Side-chain changes in a minibinder against a Burkholderiales WGR domain

The binder covers a mostly helical surface of a WGR domain-containing protein from Burkholderiales, where leucines and aromatic rings lie between glutamates at one end and arginines at the other.

Target sequence: MNITSANALSVGKYLLSPLIKLTESGQYAASVSVRSGRGSGTHDRIFRFTPFFATREEATLYALTQGRSFVRQAT

Starting binder, 73 residues: MSKKDRRLLKLYKKLAKLGEKEDPFVASMMKEAAKKGKMSESSLKILTNAVLESDEFSEEMRNTFKEILKVMQ

Co-folded model of the target and the binder:
């Protein structure tokens, strides 16, 4: 089961989309796209995280939970 | 099924039910864990840390996650 952009999470006015990359070492790097606004005024911020994960599922979970925590503290 | 595995499954199901009212994301993750009968320790630590760092989750949910980590060790 793929938990990439199909598992995007809405938090208030923000849309959190996990961005998971398989590195050459075989581990997964996690980033999260935090999108806000509507129409031509939308903003998209990318947060890249330093930990690596053994599975895509773990990386996705980390990206979403960290992004959710960030936007809650910013609001 | 071991005694440890049976207890973990019970706790996953409890969290899935709590999540239906508190957090659809947690509910979805715990329903999947209950279906498979397991979730990796690494994934559980990630989710638990997120729940414990937040003030929007009930004490029952937070305590249930703590119990899972205790049982898993």
């Amino acid at each position: 089961m793929n938990i990439t952009s199909a598992n995007a999470l809405s938090v208030g006015k923000y849309l959190l989309s996990p961005l998971i990359k398989l590195t050459e070492s075989g581990q997964y790097a996690a980033s999260v796209s935090v999108r806000s606004g509507r129409g031509s005024g939308t903003h998209d911020r990318i947060f890249r995280f330093t930990p690596f994960f053994a599975t895509r599922e773990e990386a996705t979970l980390y990206a979403l939970t960290q992004g959710r925590s960030f936007v809650r503290q910013a609001t | 099924m071991s005694k440890k595995d049976r207890r973990l499954l019970k706790l996953y199901k409890k969290l899935a039910k709590l999540g239906e009212k508190e957090d659809p994301f947690v509910a979805s993750m715990m329903k999947e864990a209950a279906k498979k009968g397991k979730m990796s320790e690494s994934s559980l630590k990630i989710l638990t840390n997120a729940v414990l760092e937040s003030d929007e989750f009930s004490e029952e949910m937070r305590n249930t996650f703590k119990e899972i980590l205790k049982v898993m060790q």

All structures and outcomes here are computed, not measured in experiments. Each mutant is made from the best design so far and compared with it. Mutations are always in the binder, and target residues are marked as such.

1. Problem: F25 rests on target L61 and L64, and I46 on target F53, L61 and Y62. What does F25→W/I46→F do? Solution: The mutant is a poorer predicted binder, with no reliable pose. The larger rings may crowd the hydrophobic patch, though either could be responsible.

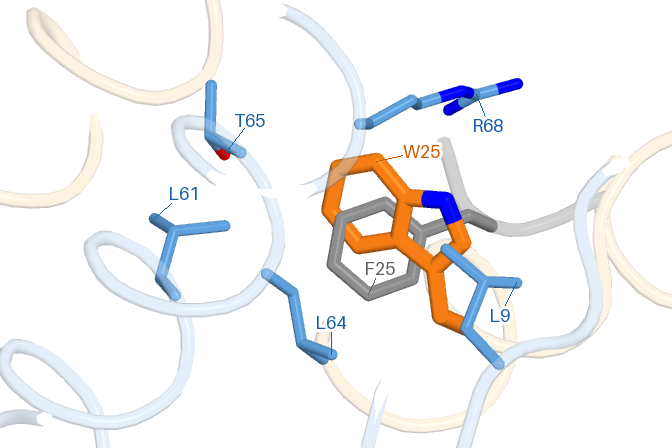
F25→W beside target L9, L61, L64, T65 and R68, with the old side chain gray, the new orange and target residues blue. Each close-up shows one of several predicted models, with close polar atoms joined by dashes; only those that persist from model to model count as bonds in the text.

2. Problem: Loop residue S40 hydrogen-bonds to target E58, while S43 grazes target E58 and L61. How does S40→R/S43→V fare? Solution: Predicted binding is about the same, and neither is kept. R40 forms a salt bridge with target E57, and V43 meets target E57 and L61, perhaps only offsetting the lost hydrogen bond.

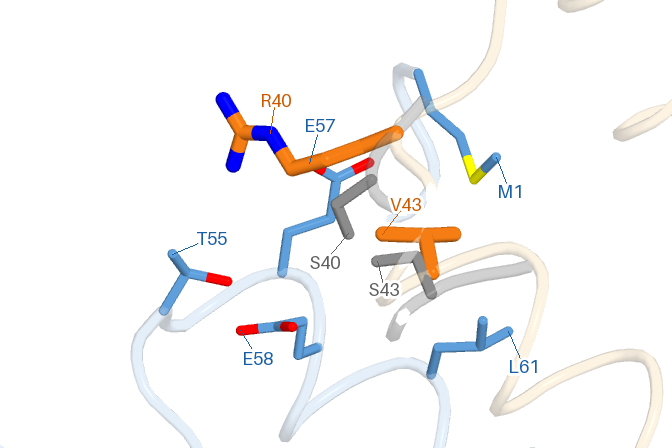
S40→R/S43→V near target M1, T55, E57, E58 and L61.

3. Problem: F25 in helix 2 covers target L61 and L64, and loop residue F57 leans on target R68. What follows from F25→V/F57→Q? Solution: A poorer predicted binder results. It cannot be placed with confidence, possibly because removing both rings leaves too little surface to bury.

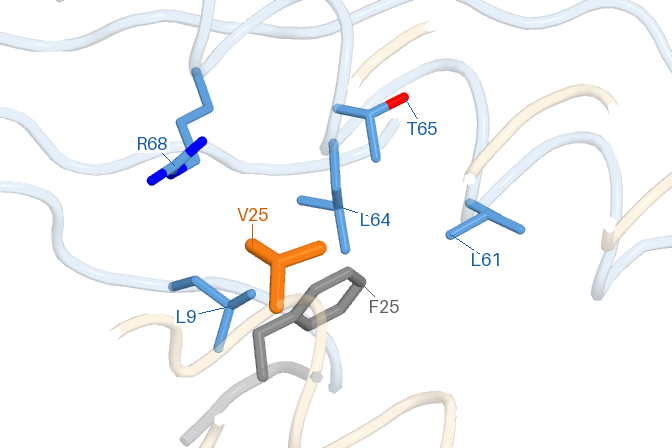
F25→V with target L9, L61, L64, T65 and R68.

4. Problem: In a loop, D55 pairs with target R72, and E56 with target R68 and R72. What about D55→Q/E56→Y? Solution: This is a poorer predicted binder, and its pose is uncertain. Removing both charges facing the arginines may be costly, or tyrosine may fit badly.

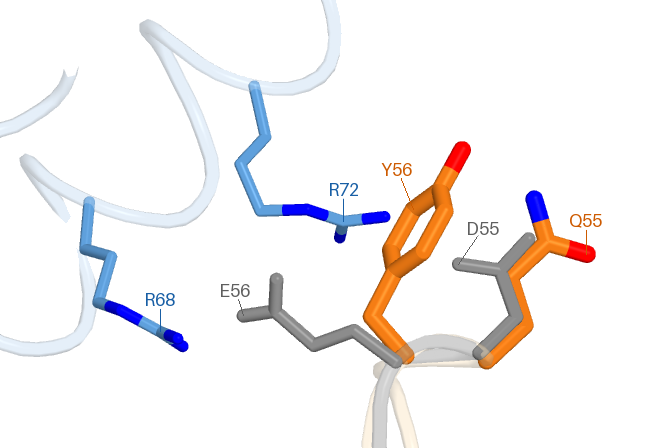
D55→Q/E56→Y laid onto the earlier pose, by target R68 and R72.

5. Problem: A50 in helix 3 touches target T65, and S54 brushes target R72. Does A50→L/S54→A matter? Solution: Predicted binding hardly moves, so neither is retained. L50 still meets target T65 and A54 makes no lasting contact, suggesting little net gain in packing.

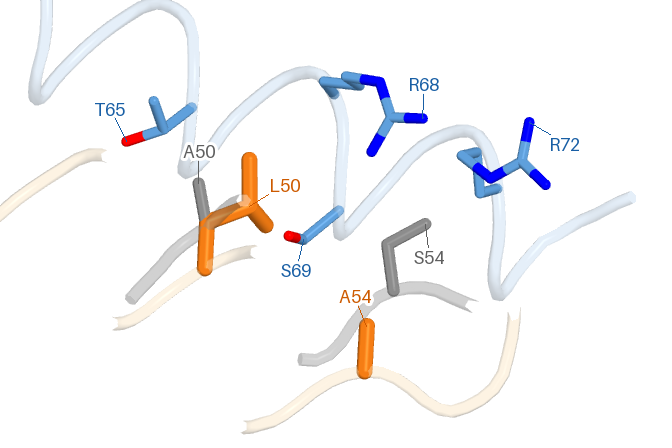
A50→L/S54→A near target T65, R68, S69 and R72.

6. Problem: Loop residue S54 only just reaches target R72. What does S54→D bring? Solution: The mutant is a comparable predicted binder and is set aside. D54 gains a salt bridge to target R72 as D55 loses its own, so one aspartate seems simply to replace another.

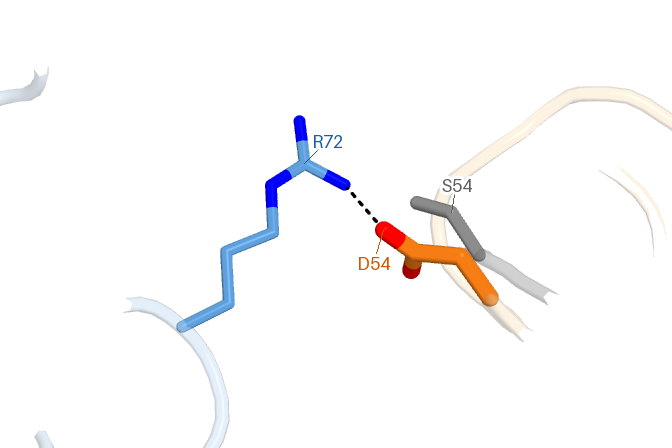
S54→D facing target R72.

7. Problem: A50 sits against target T65. What happens with A50→M? Solution: It gives a better predicted binder and is carried forward. M50 keeps that contact, I46 now also reaches target T65, and M29 meets target L61, although D55 loses its salt bridge. Flexible methionine may help helix 3 settle against the target.

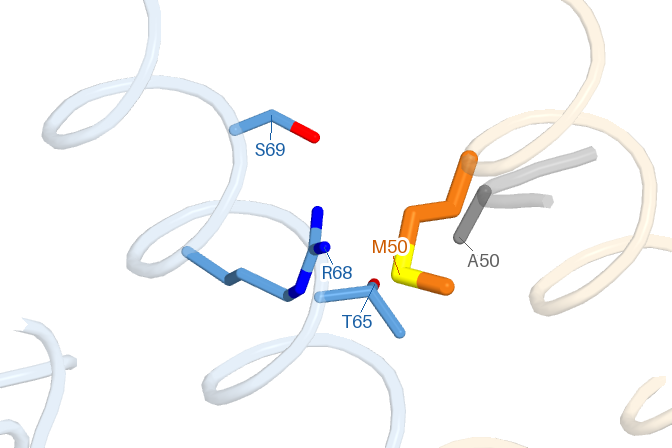
A50→M beside target T65, R68 and S69.

8. Problem: Loop residue D23 forms a salt bridge with target R68, and S43 skims target E58 and L61. How does D23→N/S43→N compare? Solution: It is a poorer predicted binder, without a dependable pose. Lost charge pairing is one plausible cause, and extra bulk at 43 another.

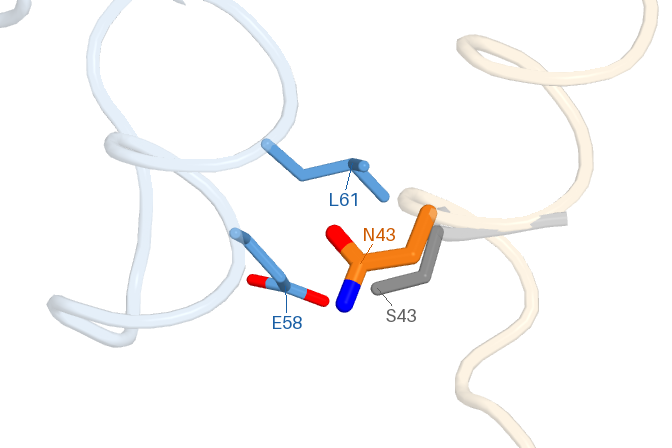
S43→N laid onto the earlier pose, by target E58 and L61.

9. Problem: S42 in helix 3 now lightly touches target E58, and F57 lies against target R68. What comes of S42→R/F57→Y? Solution: The result is a far better predicted binder, and both are kept. R42 hydrogen-bonds to the backbone of target F52 and lies along target F53 and E58. Y57 only grazes target R68, and E56 loses its bridge to that residue, so R42 is the likelier contributor, though it is not tested alone.

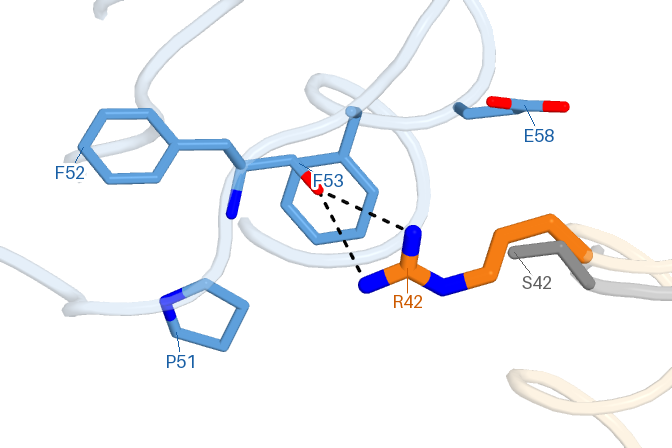
S42→R with target P51, F52, F53 and E58.

10. Problem: S28 in helix 2 brushes target M1, as S43 does target E58 and L61. What does S28→N/S43→E change? Solution: The pair makes a poorer predicted binder. N28 has no steady partner, while E43 presses against target E58 and L61, where the two glutamates may repel.

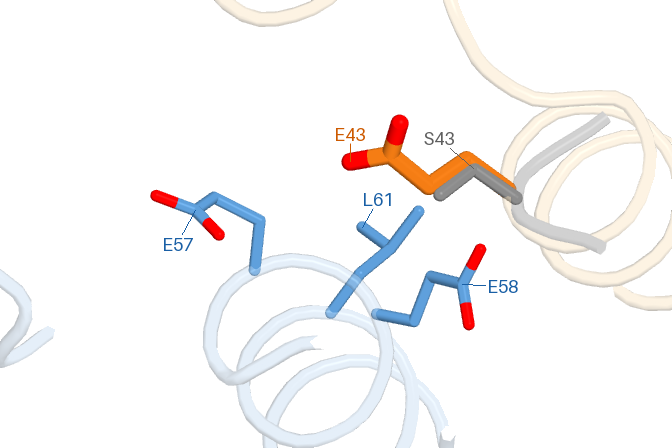
S43→E near target E57, E58 and L61.

11. Problem: S40 hydrogen-bonds to target E58, and I46 nestles among target F53, L61, Y62 and T65. What about S40→H/I46→F? Solution: This mutant is a far poorer predicted binder and finds no convincing pose. Both mutants carrying F46 fall behind, hinting that the ring fits badly, but neither isolates it.

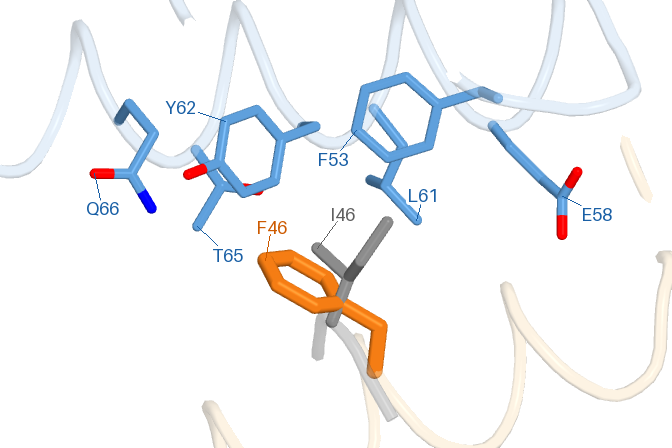
I46→F among target F53, E58, L61, Y62, T65 and Q66.

12. Problem: I46 in helix 3 contacts target F53, L61, Y62 and T65. What is the effect of I46→A? Solution: A far poorer predicted binder emerges, with no trustworthy placement. Alanine probably leaves a cavity in the middle of the hydrophobic interface.

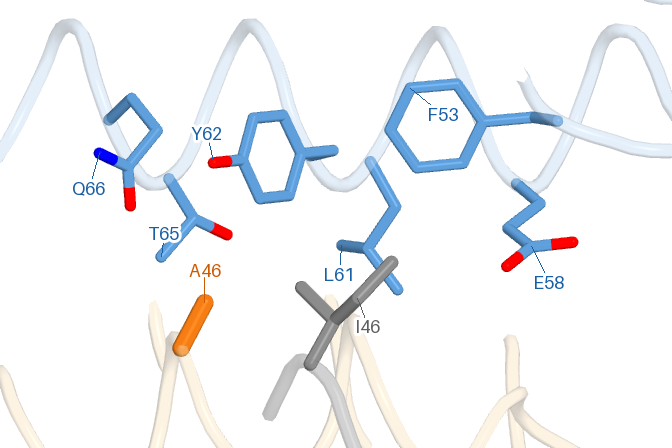
I46→A among target F53, E58, L61, Y62, T65 and Q66.

13. Problem: L18 in helix 1 has no steady target contact, while R42 engages target F52, F53 and E58. How does L18→I/R42→M do? Solution: Predicted binding stays level, and neither is adopted. I18 remains off the interface. M42 loses the backbone hydrogen bond but still covers target F53 and E58, suggesting that packing matters more here than charge.

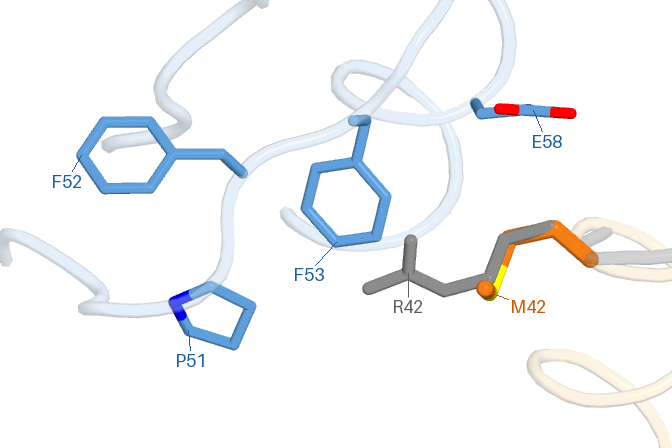
R42→M with target P51, F52, F53 and E58.

14. Problem: M29 in helix 2 touches target I3 and L61, and E56 forms a salt bridge with target R72. Where does M29→V/E56→Q lead? Solution: It yields a better predicted binder, and both carry forward. V29 keeps the same partners, and Q56 hydrogen-bonds to target R72. F25 and S28 now reach target I3, and E32 target N2. The shorter valine may let helix 2 approach the target's N-terminal loop, though either mutation could contribute.

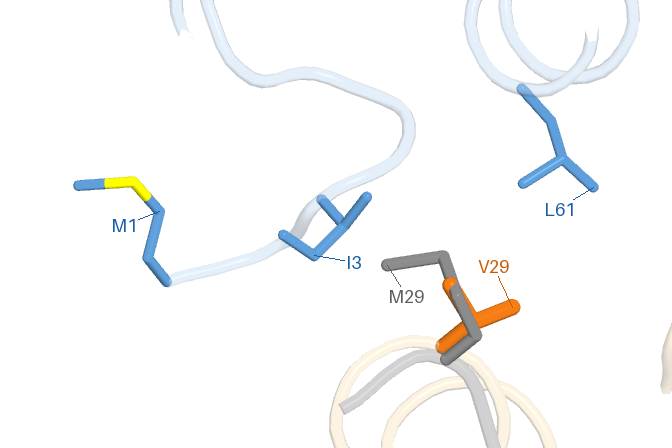
M29→V beside target M1, I3 and L61.

15. Problem: S43 in helix 3 makes glancing contact with target E58 and L61. What does S43→V do alone? Solution: It makes a far poorer predicted binder. V43 packs against both, but F25, S28 and E32 lose contact with target T65, I3 and N2, respectively. Valine may wedge helix 2 away. Its tolerance in mutant 2 could reflect the accompanying R40 or that earlier design's different helix 2 contacts.

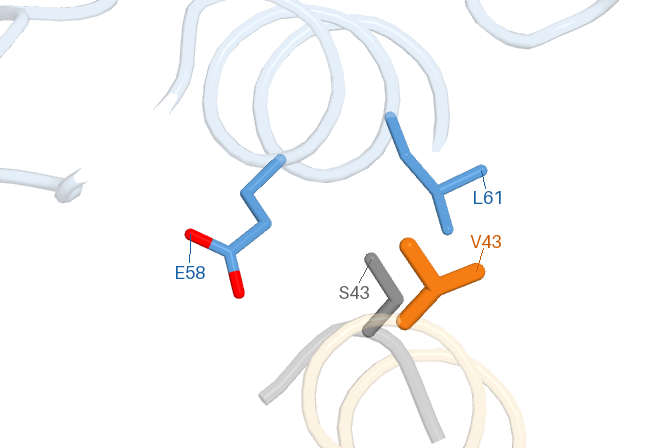
S43→V facing target E58 and L61.

16. Problem: S43 skims target E58 and L61, and S54 target R72. What results from S43→D/S54→A? Solution: The mutant is a far poorer predicted binder, its pose unresolved. Since A54 is tolerated in mutant 5, suspicion falls on placing aspartate beside target E58.

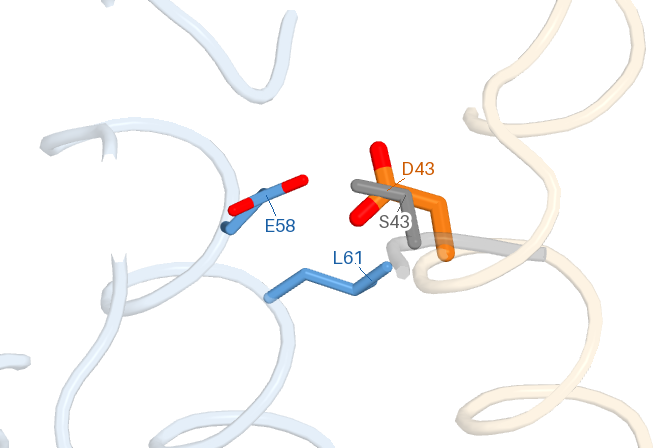
S43→D facing target E58 and L61.

17. Problem: V29 meets target I3 and L61, and R42 meets target F52, F53 and E58. How does V29→M/R42→W fare? Solution: Together they give a far poorer predicted binder that cannot be reliably positioned. Methionine may undo the fit of helix 2, and rigid tryptophan may not lie where flexible chains do.

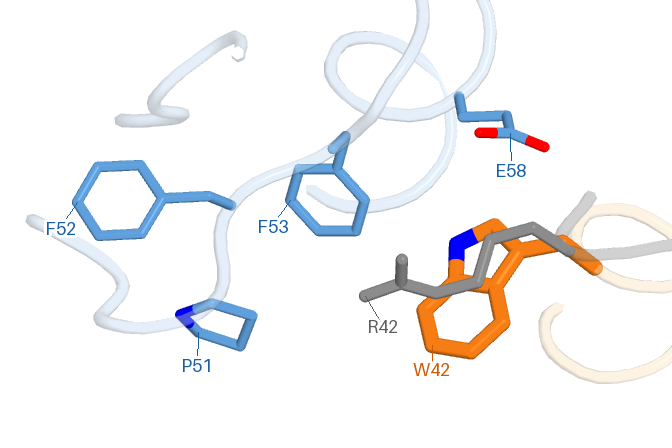
R42→W with target P51, F52, F53 and E58.

18. Problem: F25 spans target I3, L9, L61, L64, T65 and R68, and E32 hydrogen-bonds to target N2. What does F25→M/E32→R do? Solution: Predicted binding is much the same, and neither is kept. M25 touches only target L64 and R68, R32 has no steady partner, and S28 and V29 leave target I3. Y57 gains a hydrogen bond to target R68, but the contacts do not readily explain why the losses cost so little.

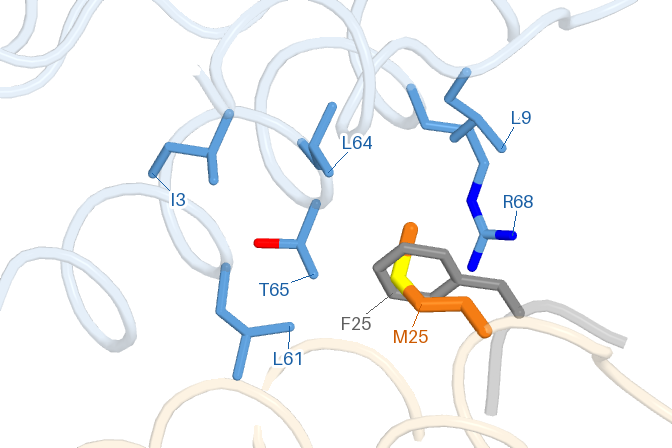
F25→M beside target I3, L9, L61, L64, T65 and R68.

The best design overall carries M29→V/S42→R/A50→M/E56→Q/F57→Y. It is a far better predicted binder than the start, with a confidently modelled interface.

Final sequence: MSKKDRRLLKLYKKLAKLGEKEDPFVASVMKEAAKKGKMSERSLKILTNMVLESDQYSEEMRNTFKEILKVMQ

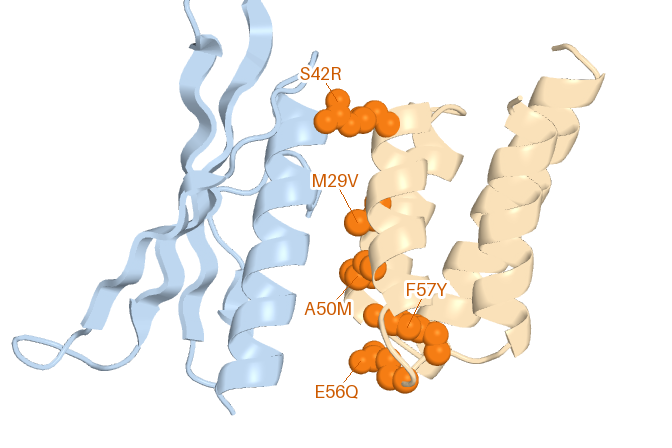
The final complex, with the target pale blue, the binder pale orange and side chains that differ from the start as orange spheres.

The predictions favor a hydrophobic center over target L61 and T65, built from binder F25, V29, I46, L47 and M50. Isoleucine at 46 and methionine at 50 have the clearest support, each outperforming alanine in a single mutation. Position 42 suits a long, flexible chain, arginine or methionine, along target F53 and E58. Around this center, binder D23, E32, K36, S40 and Q56 offer polar partners to target R68, N2, E57, E58 and R72, respectively, although new salt bridges at the rim bring no evident gain.

The predictions also favor keeping a small serine at 43 and avoiding valine or acidic residues there. On the less certain evidence of paired mutations, they disfavor phenylalanine at 46, tryptophan at 25 or 42, valine at 25, and removing the charge from D23 or from both 55 and 56.